# Varying a nanobody against a BrnA family antitoxin

Our target was the BrnA family antitoxin of a type II toxin-antitoxin system from Collinsella tanakaei.

Target sequence: MTDIVLSGEEFDELVDNGMDTTAFIDWPAFEELDPRYKQTRRISVDVPLSLQLRLDAAAERRGVTRQSLIKMWLTDCLDADDDRRAKIEVERARARVRMQSMAKRTAGPQRDDAEEQA

Starting nanobody, numbered sequentially rather than by an antibody scheme: QVQLVESGGGVVQPGRSLRLSCAASGSVRFISASGWYRQAPGKQRELVASIYDFPGSANYADSVKGRFTISRDNSKNTMYLQMNSLKPEDTAVYYCYAKIVLSGDPDHPETGHYWGQGTQVTVSS

The predicted pose of the binder on its target:
Amino acid sequence: MTDIVLSGEEFDELVDNGMDTTAFIDWPAFEELDPRYKQTRRISVDVPLSLQLRLDAAAERRGVTRQSLIKMWLTDCLDADDDRRAKIEVERARARVRMQSMAKRTAGPQRDDAEEQA
Amino acid sequence: QVQLVESGGGVVQPGRSLRLSCAASGSVRFISASGWYRQAPGKQRELVASIYDFPGSANYADSVKGRFTISRDNSKNTMYLQMNSLKPEDTAVYYCYAKIVLSGDPDHPETGHYWGQGTQVTVSS
Repeated sequence: MTDIVLSGEEFDELVDNGMDTTAFIDWPAFEELDPRYKQTRRISVDVPLSLQLRLDAAAERRGVTRQSLIKMWLTDCLDADDDRRAKIEVERARARVRMQSMAKRTAGPQRDDAEEQA
Repeated sequence: QVQLVESGGGVVQPGRSLRLSCAASGSVRFISASGWYRQAPGKQRELVASIYDFPGSANYADSVKGRFTISRDNSKNTMYLQMNSLKPEDTAVYYCYAKIVLSGDPDHPETGHYWGQGTQVTVSS
């Protein structure tokens, strides 16, 4: 879930000015296009006994297996991280566009001050 | 088969408070993620607040930080939005959203994404 307000036109402009788009990947859509990314991979992680016991208890309270809970929570945490990164990337890219606009004003032809007499 | 039902919207004067509720019913095992969106006339739907099924996960739009508080009661499958110091710019239809783990096989739990139908909040003199 994200709080970014961004039109498609602005998105394209920011990308043209170097915005990193990795936080915007629609993973379900990407996996539908390339099913290799749906393949299951086993990873192994050593954890303290206390963490294992907490995971087991949390899974039991929710009626799922420990493995299922870990996968769901990792997905949710990564989605939240993507949302935070997307906000930062948008603000960073907007700042670059503002700096370019300011540089053009200070380097370009002088604009008229408005017709002070008329 | 899950439904989200919002309640608590209404018309209030600026500076007053409202509390929105969103209750999930049906084949709910638990709510893994939830939030509130709003849409004012002529504007895009925007995220107001979100919360995940872990501590410290609440997040807010800049325009509501310090005024709104999202919370949840897992025993009731219900989430809340406490809206304090309301302003006319908060006028919108508020929608709850939830990612819900459905009842069923604990080895292969299914999840779904659900939206409420919305509740109107109007802040005006």

Every structure and every effect on binding described here came from computation, not from an experiment.

## Pro106→Ile

We began in the nanobody's CDR3 loop, with Pro106→Ile. The proline rested against target Val64, and its backbone hydrogen-bonded to that of target Thr65.

For this mutation, the predicted verdict on binding was neutral. Isoleucine packed against target Gly63 and Thr65 instead, and the backbone bond survived, so one small contact probably just replaced another. Elsewhere, binder Asp62 came near the like-charged target Glu91. The starting sequence remained our working design, the one to build on and compare against.

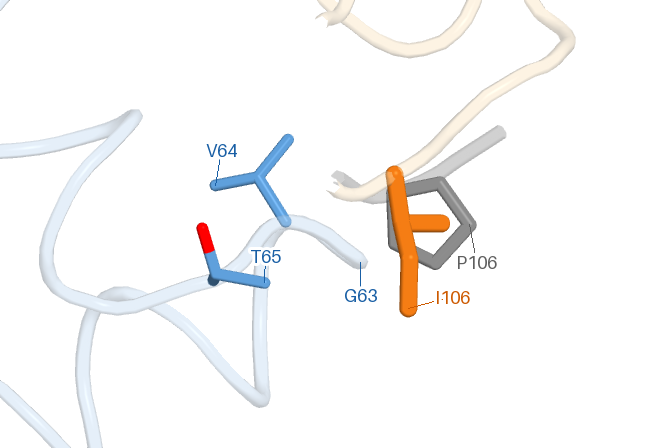
Pro106→Ile beside target Gly63, Val64 and Thr65, with the old side chain in gray, the new one in orange and target residues in blue. Here and below, any dashes link polar atoms that lie close in one sampled model; the discussion ignores those that don't recur across predictions.

## Phe30→Gly

In CDR1, Phe30→Gly took away a ring that lay against target Arg62 and Met72.

Predicted affinity fell below that of the working design. The variant could not be placed on the target with confidence, so we had no new contacts to read. Presumably the ring supplied packing that glycine, with no side chain, could not replace. Phenylalanine stayed.

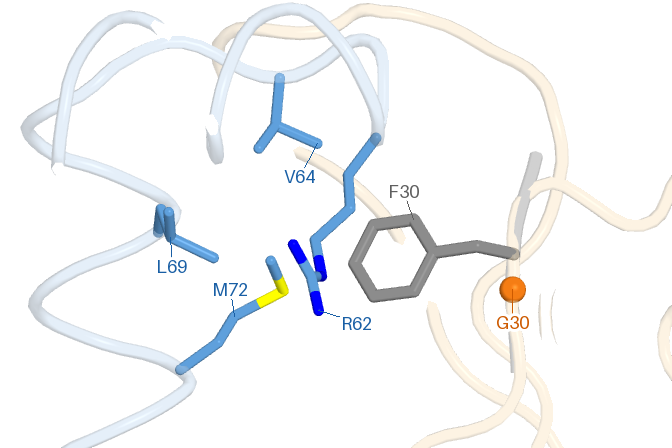
Phe30→Gly with target Arg62, Val64, Leu69 and Met72.

## Asp53→Tyr

Over in CDR2, Asp53→Tyr replaced an aspartate that formed a salt bridge with target Arg62.

The model said this weakened the interface, and it offered no reliable pose. Tyrosine removed a negative charge and added bulk beside the arginine, and either could have been responsible. The mutation was dropped.

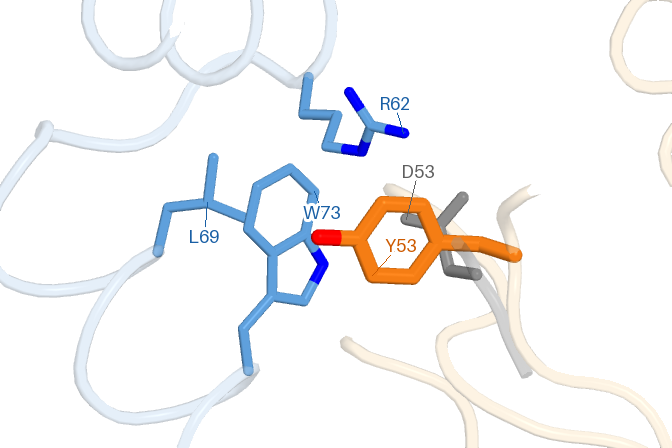
Asp53→Tyr, laid onto the earlier design's pose, with target Arg62, Leu69 and Trp73.

## Phe30→Tyr

Phe30→Tyr added a hydroxyl to the binder ring that touched target Arg62 and Met72.

This left the nanobody's predicted hold about as it was. Tyrosine met the same target residues, which suggested that the ring did the work and the hydroxyl added little. The working design did not change.

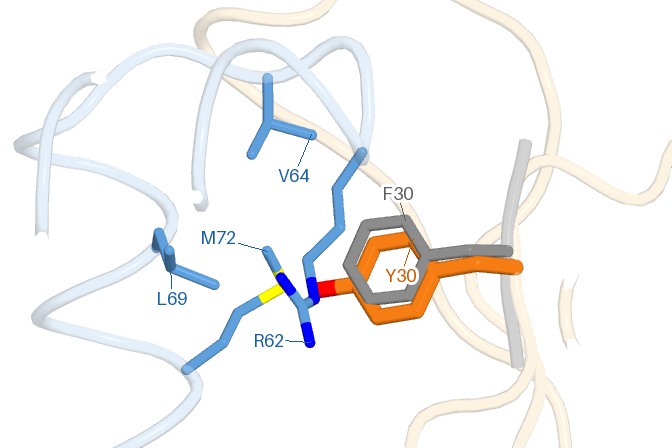
Phe30→Tyr with target Arg62, Val64, Leu69 and Met72.

## Asp53→Leu

With Asp53→Leu, the binder's salt-bridge partner for target Arg62 became a branched hydrocarbon.

Here the computed verdict was unfavorable, again without a trustworthy pose, and aspartate stayed. Taking leucine and tyrosine together, we could infer that larger, uncharged side chains suited this spot poorly. We could not tell whether the salt bridge itself mattered, or simply having a small polar residue in the loop.

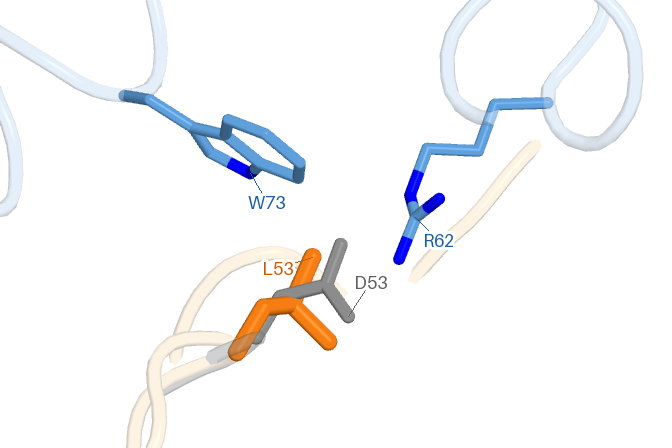
Asp53→Leu, laid onto the earlier design's pose, with target Arg62 and Trp73.

## Ser34→Gly

Ser34→Gly altered a CDR1 residue that only grazed target Met1.

Predicted affinity stayed near that of the working design. Glycine brushed the same methionine just as lightly, so the serine hydroxyl had probably contributed little. The mutation was not carried forward.

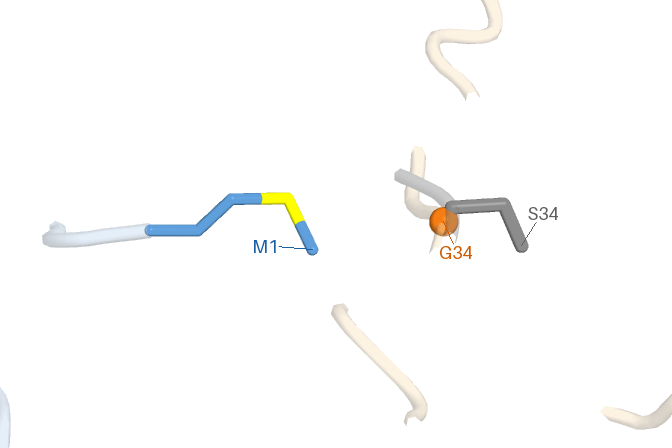
Ser34→Gly near target Met1.

## Val101→Ile

In CDR3, Val101→Ile lengthened by one carbon a side chain that sat against target Met72.

According to the model, the interface was about as strong as before. Isoleucine kept that contact, while binder Tyr52 gained a hydrogen bond to the backbone of target Met1 and binder Phe54 met target Asp76. Either branched hydrophobic residue seemed adequate beside the methionine, and valine remained.

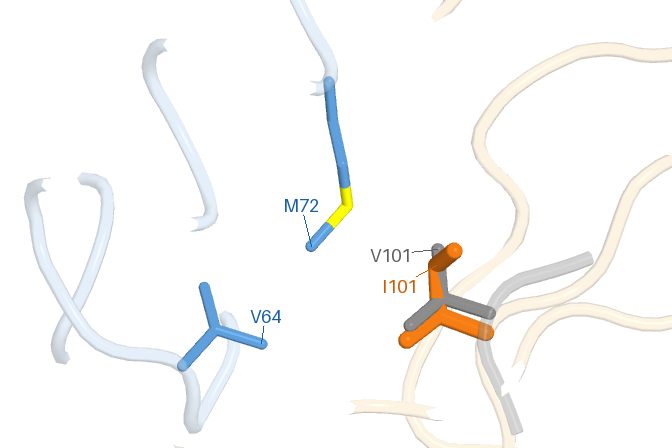
Val101→Ile with target Val64 and Met72.

## Phe30→Trp

Phe30→Trp put a double ring where the binder's phenylalanine lay against target Arg62 and Met72.

The predicted hold became tighter, and this variant became the working design. Tryptophan kept both contacts and also reached target Val64 and Leu69. Next door, binder Arg29 shifted its packing from target Gly63 to Val64 and hydrogen-bonded to the backbone of target Arg62. Binder Tyr52 also picked up target Asp79.

The series at position 30 now made sense: no ring did worse, single rings did alike, and the double ring did better, probably because it covered more of a largely hydrophobic patch.

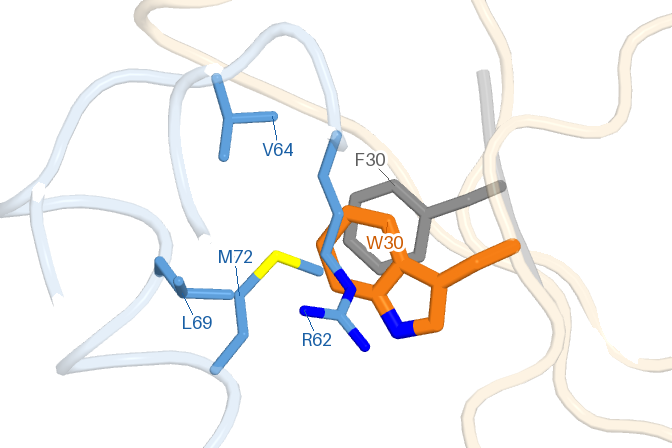
Phe30→Trp with target Arg62, Val64, Leu69 and Met72.

## Ser50→Lys

Ser50→Lys placed a long, positively charged side chain in CDR2. The serine had touched target Met1 at the start, but had no consistent partner in the working design.

The predicted verdict on binding was favorable, and lysine was carried forward alongside Trp30. It formed salt bridges with target Asp3 and Asp83. Binder Tyr37 also packed against and hydrogen-bonded to target Asp3, and binder Phe54 reached target Trp73, while binder Leu47 lost target Thr2. The likely explanation was that lysine had both the reach and the charge to engage acidic groups that serine had left unused.

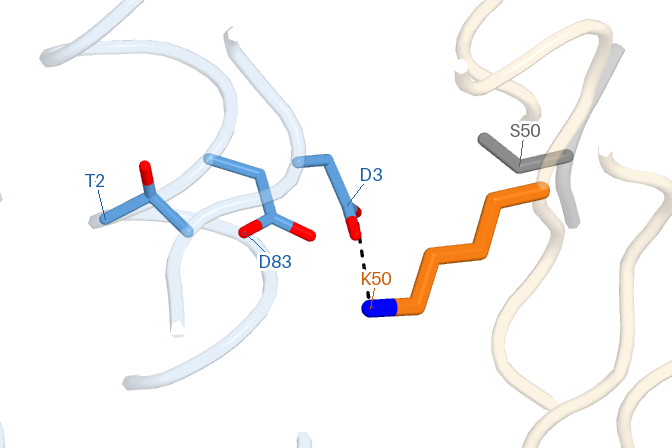
Ser50→Lys with target Thr2, Asp3 and Asp83.

## Thr111→Ile

Back in CDR3, Thr111→Ile changed a residue in only glancing contact with target Met72.

The working design's predicted affinity was essentially retained. Isoleucine did settle against the methionine, as a larger hydrophobic residue might, but that contact apparently added little. Threonine stayed.

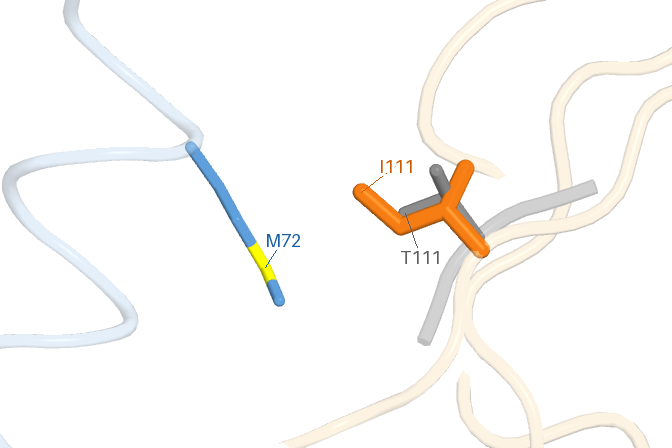
Thr111→Ile beside target Met72.

## Thr111→Ser

Thr111→Ser kept the hydroxyl and removed the methyl group of that same binder threonine, at the fringe of target Met72.

The model reported a weaker interface, and the variant was set aside. Serine had no lasting contact with the target. Binder Tyr52 lost its packing on target Asp79 and its hydrogen bond to target Asp83, and the backbone of binder Tyr60 lost its bond to target Lys87, although binder Arg29, Trp30 and Lys99 gained contacts.

Threonine and isoleucine both branch at the beta carbon, unlike serine, so that branch may have helped hold CDR3 in shape.

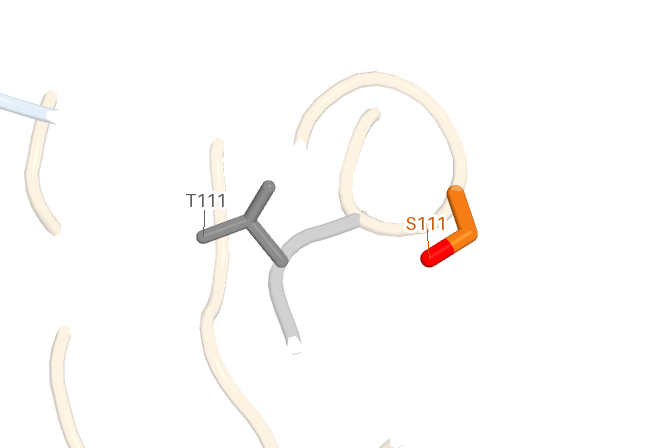
Thr111→Ser, with the old binder laid onto the new pose and no target residue close enough to be drawn.

## Ala33→Val

Ala33→Val enlarged a CDR1 residue that had no regular contact with the target.

This left the computed hold tighter, and Val33 joined Trp30 and Lys50 in the working design. Yet valine only skimmed target Asp76, and the salt bridge from binder Asp53 to target Arg62 disappeared. The contacts did not explain the gain; valine may have steadied the nanobody's own loops. That salt bridge, at least, now looked dispensable.

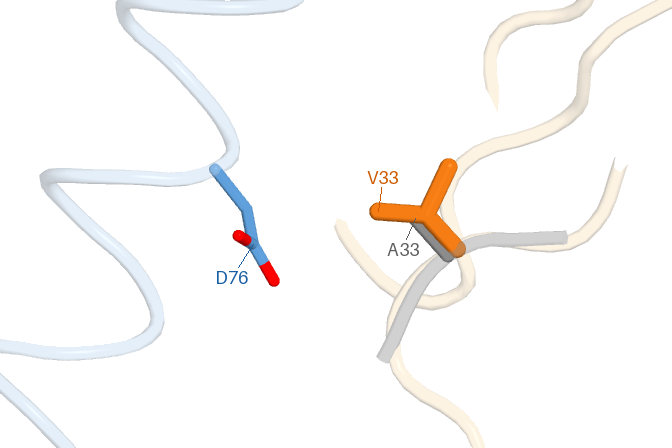
Ala33→Val near target Asp76.

## Asp107→Ser

Asp107→Ser removed a charge from a CDR3 residue whose backbone hydrogen-bonded to target Ser68.

The modelled verdict was neutral, so aspartate remained. Serine made the same bond, presumably because it required no particular side chain. The bridge between binder Asp53 and target Arg62 returned without evident benefit, another hint that it counted for little on its own.

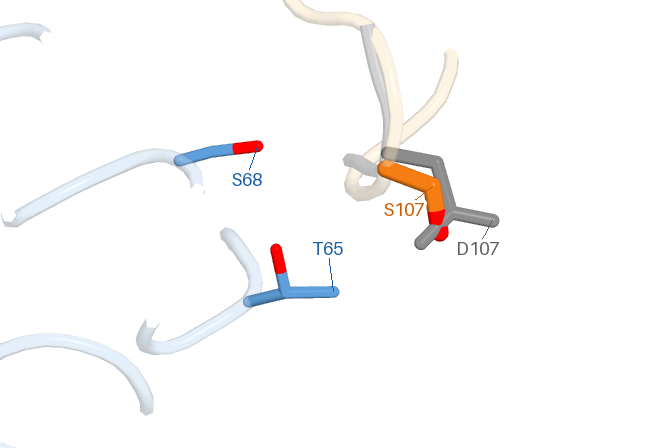
Asp107→Ser with target Thr65 and Ser68.

## Pro55→Val

In CDR2, Pro55→Val replaced a proline that leaned on Cys77, in a helix of the target.

Predicted affinity diminished relative to the working design, which kept its proline. Valine made no stable contact with the target, although binder Phe54 gained one with target Asp76. Proline's ring restricts the backbone, and it may have shaped the loop to fit against this helix.

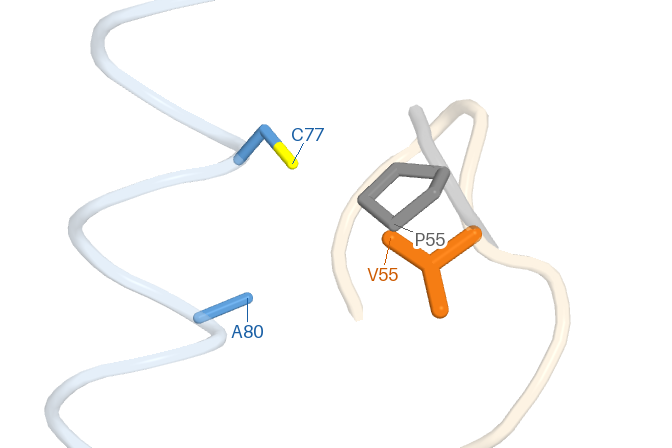
Pro55→Val with target Cys77 and Ala80.

## Ser57→Thr

Further along CDR2, Ser57→Thr added a methyl group to a residue that scarcely reached target Ala80.

In the model, the interface kept about the same strength. Threonine's contact with that alanine was equally faint, so the position was probably too peripheral for so small a change to register. Serine stayed.

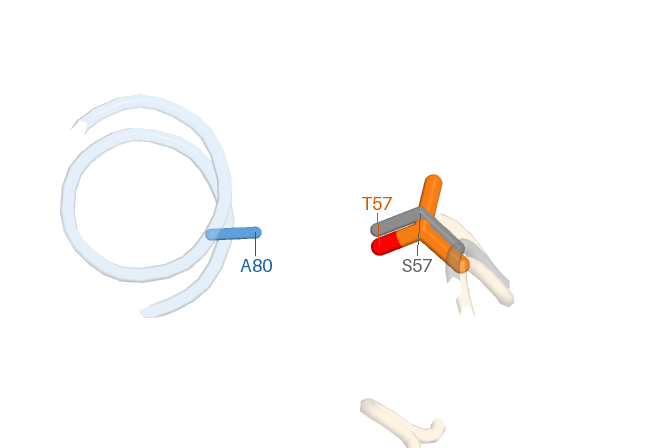
Ser57→Thr near target Ala80.

## Pro55→Phe

Pro55→Phe put an aromatic side chain in place of the binder proline resting on target Cys77.

The predicted hold was looser, and the mutation was not kept. Phenylalanine found no steady partner. Binder Tyr52 lost target Asp79 and binder Tyr60 lost its backbone bond to target Lys87, while binder Asp53 regained target Arg62 and binder Phe54 touched target Asp76. Since valine had also fallen short, proline's geometry seemed to matter more than hydrophobicity.

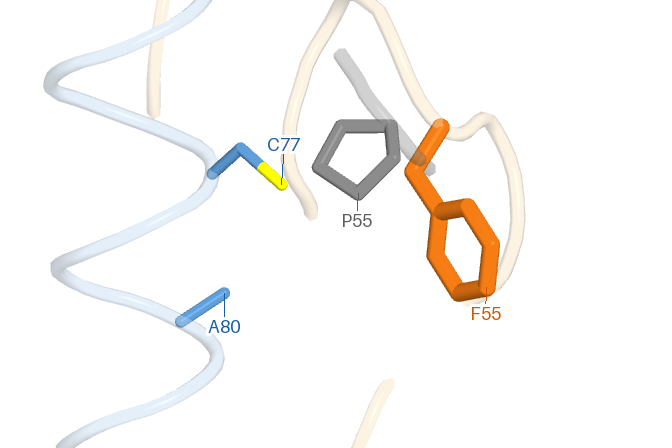
Pro55→Phe with target Cys77 and Ala80.

## Phe30→Trp, Ala33→Val and Ser50→Lys together

The best design overall carried these three mutations. It was predicted to bind far better than the starting nanobody, and its interface was modelled with confidence.

Final sequence: QVQLVESGGGVVQPGRSLRLSCAASGSVRWISVSGWYRQAPGKQRELVAKIYDFPGSANYADSVKGRFTISRDNSKNTMYLQMNSLKPEDTAVYYCYAKIVLSGDPDHPETGHYWGQGTQVTVSS

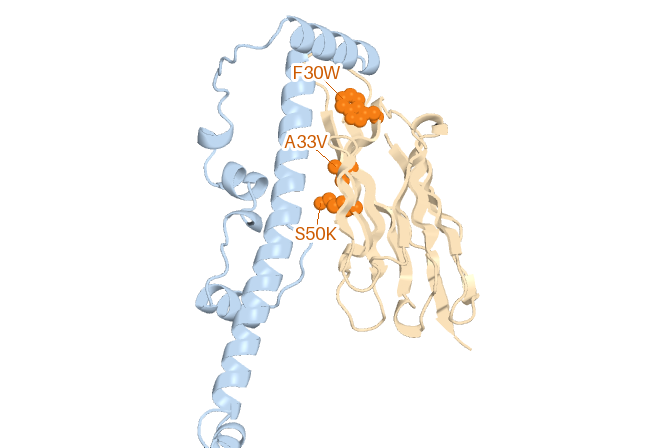
The whole final complex, with the target in pale blue, the binder in pale orange and the side chains changed by Phe30→Trp, Ala33→Val and Ser50→Lys as orange spheres.

So what did this target want? On the patch formed by its Arg62, Val64, Leu69 and Met72, the predictions favored a large aromatic residue at binder position 30, with tryptophan the best of those tried. Binder Arg29, Val101 and Pro109 packed around the same patch. Binder positions 106 and 107 supplied backbone hydrogen bonds to target Thr65 and Ser68, and each tolerated a different side chain.

Facing the target's acidic residues, the predictions favored a long, positive side chain at binder position 50, bridging target Asp3 and Asp83. In the final model, binder Lys99 also paired with target Asp76, binder Tyr37 and Tyr52 hydrogen-bonded to target Asp3 and Asp83 respectively, binder Asp62 paired with target Lys87, and binder Phe54 lay on target Trp73 and Cys77, though none of these was varied.

The predictions also favored binder residues that may have supported loop shape: valine at 33, aspartate at 53, proline at 55 and a beta-branched residue at 111. They argued against removing the ring at 30, putting a larger uncharged residue at 53, replacing the proline at 55 or trimming 111 to serine, and against assuming that an added contact alone would make a better design.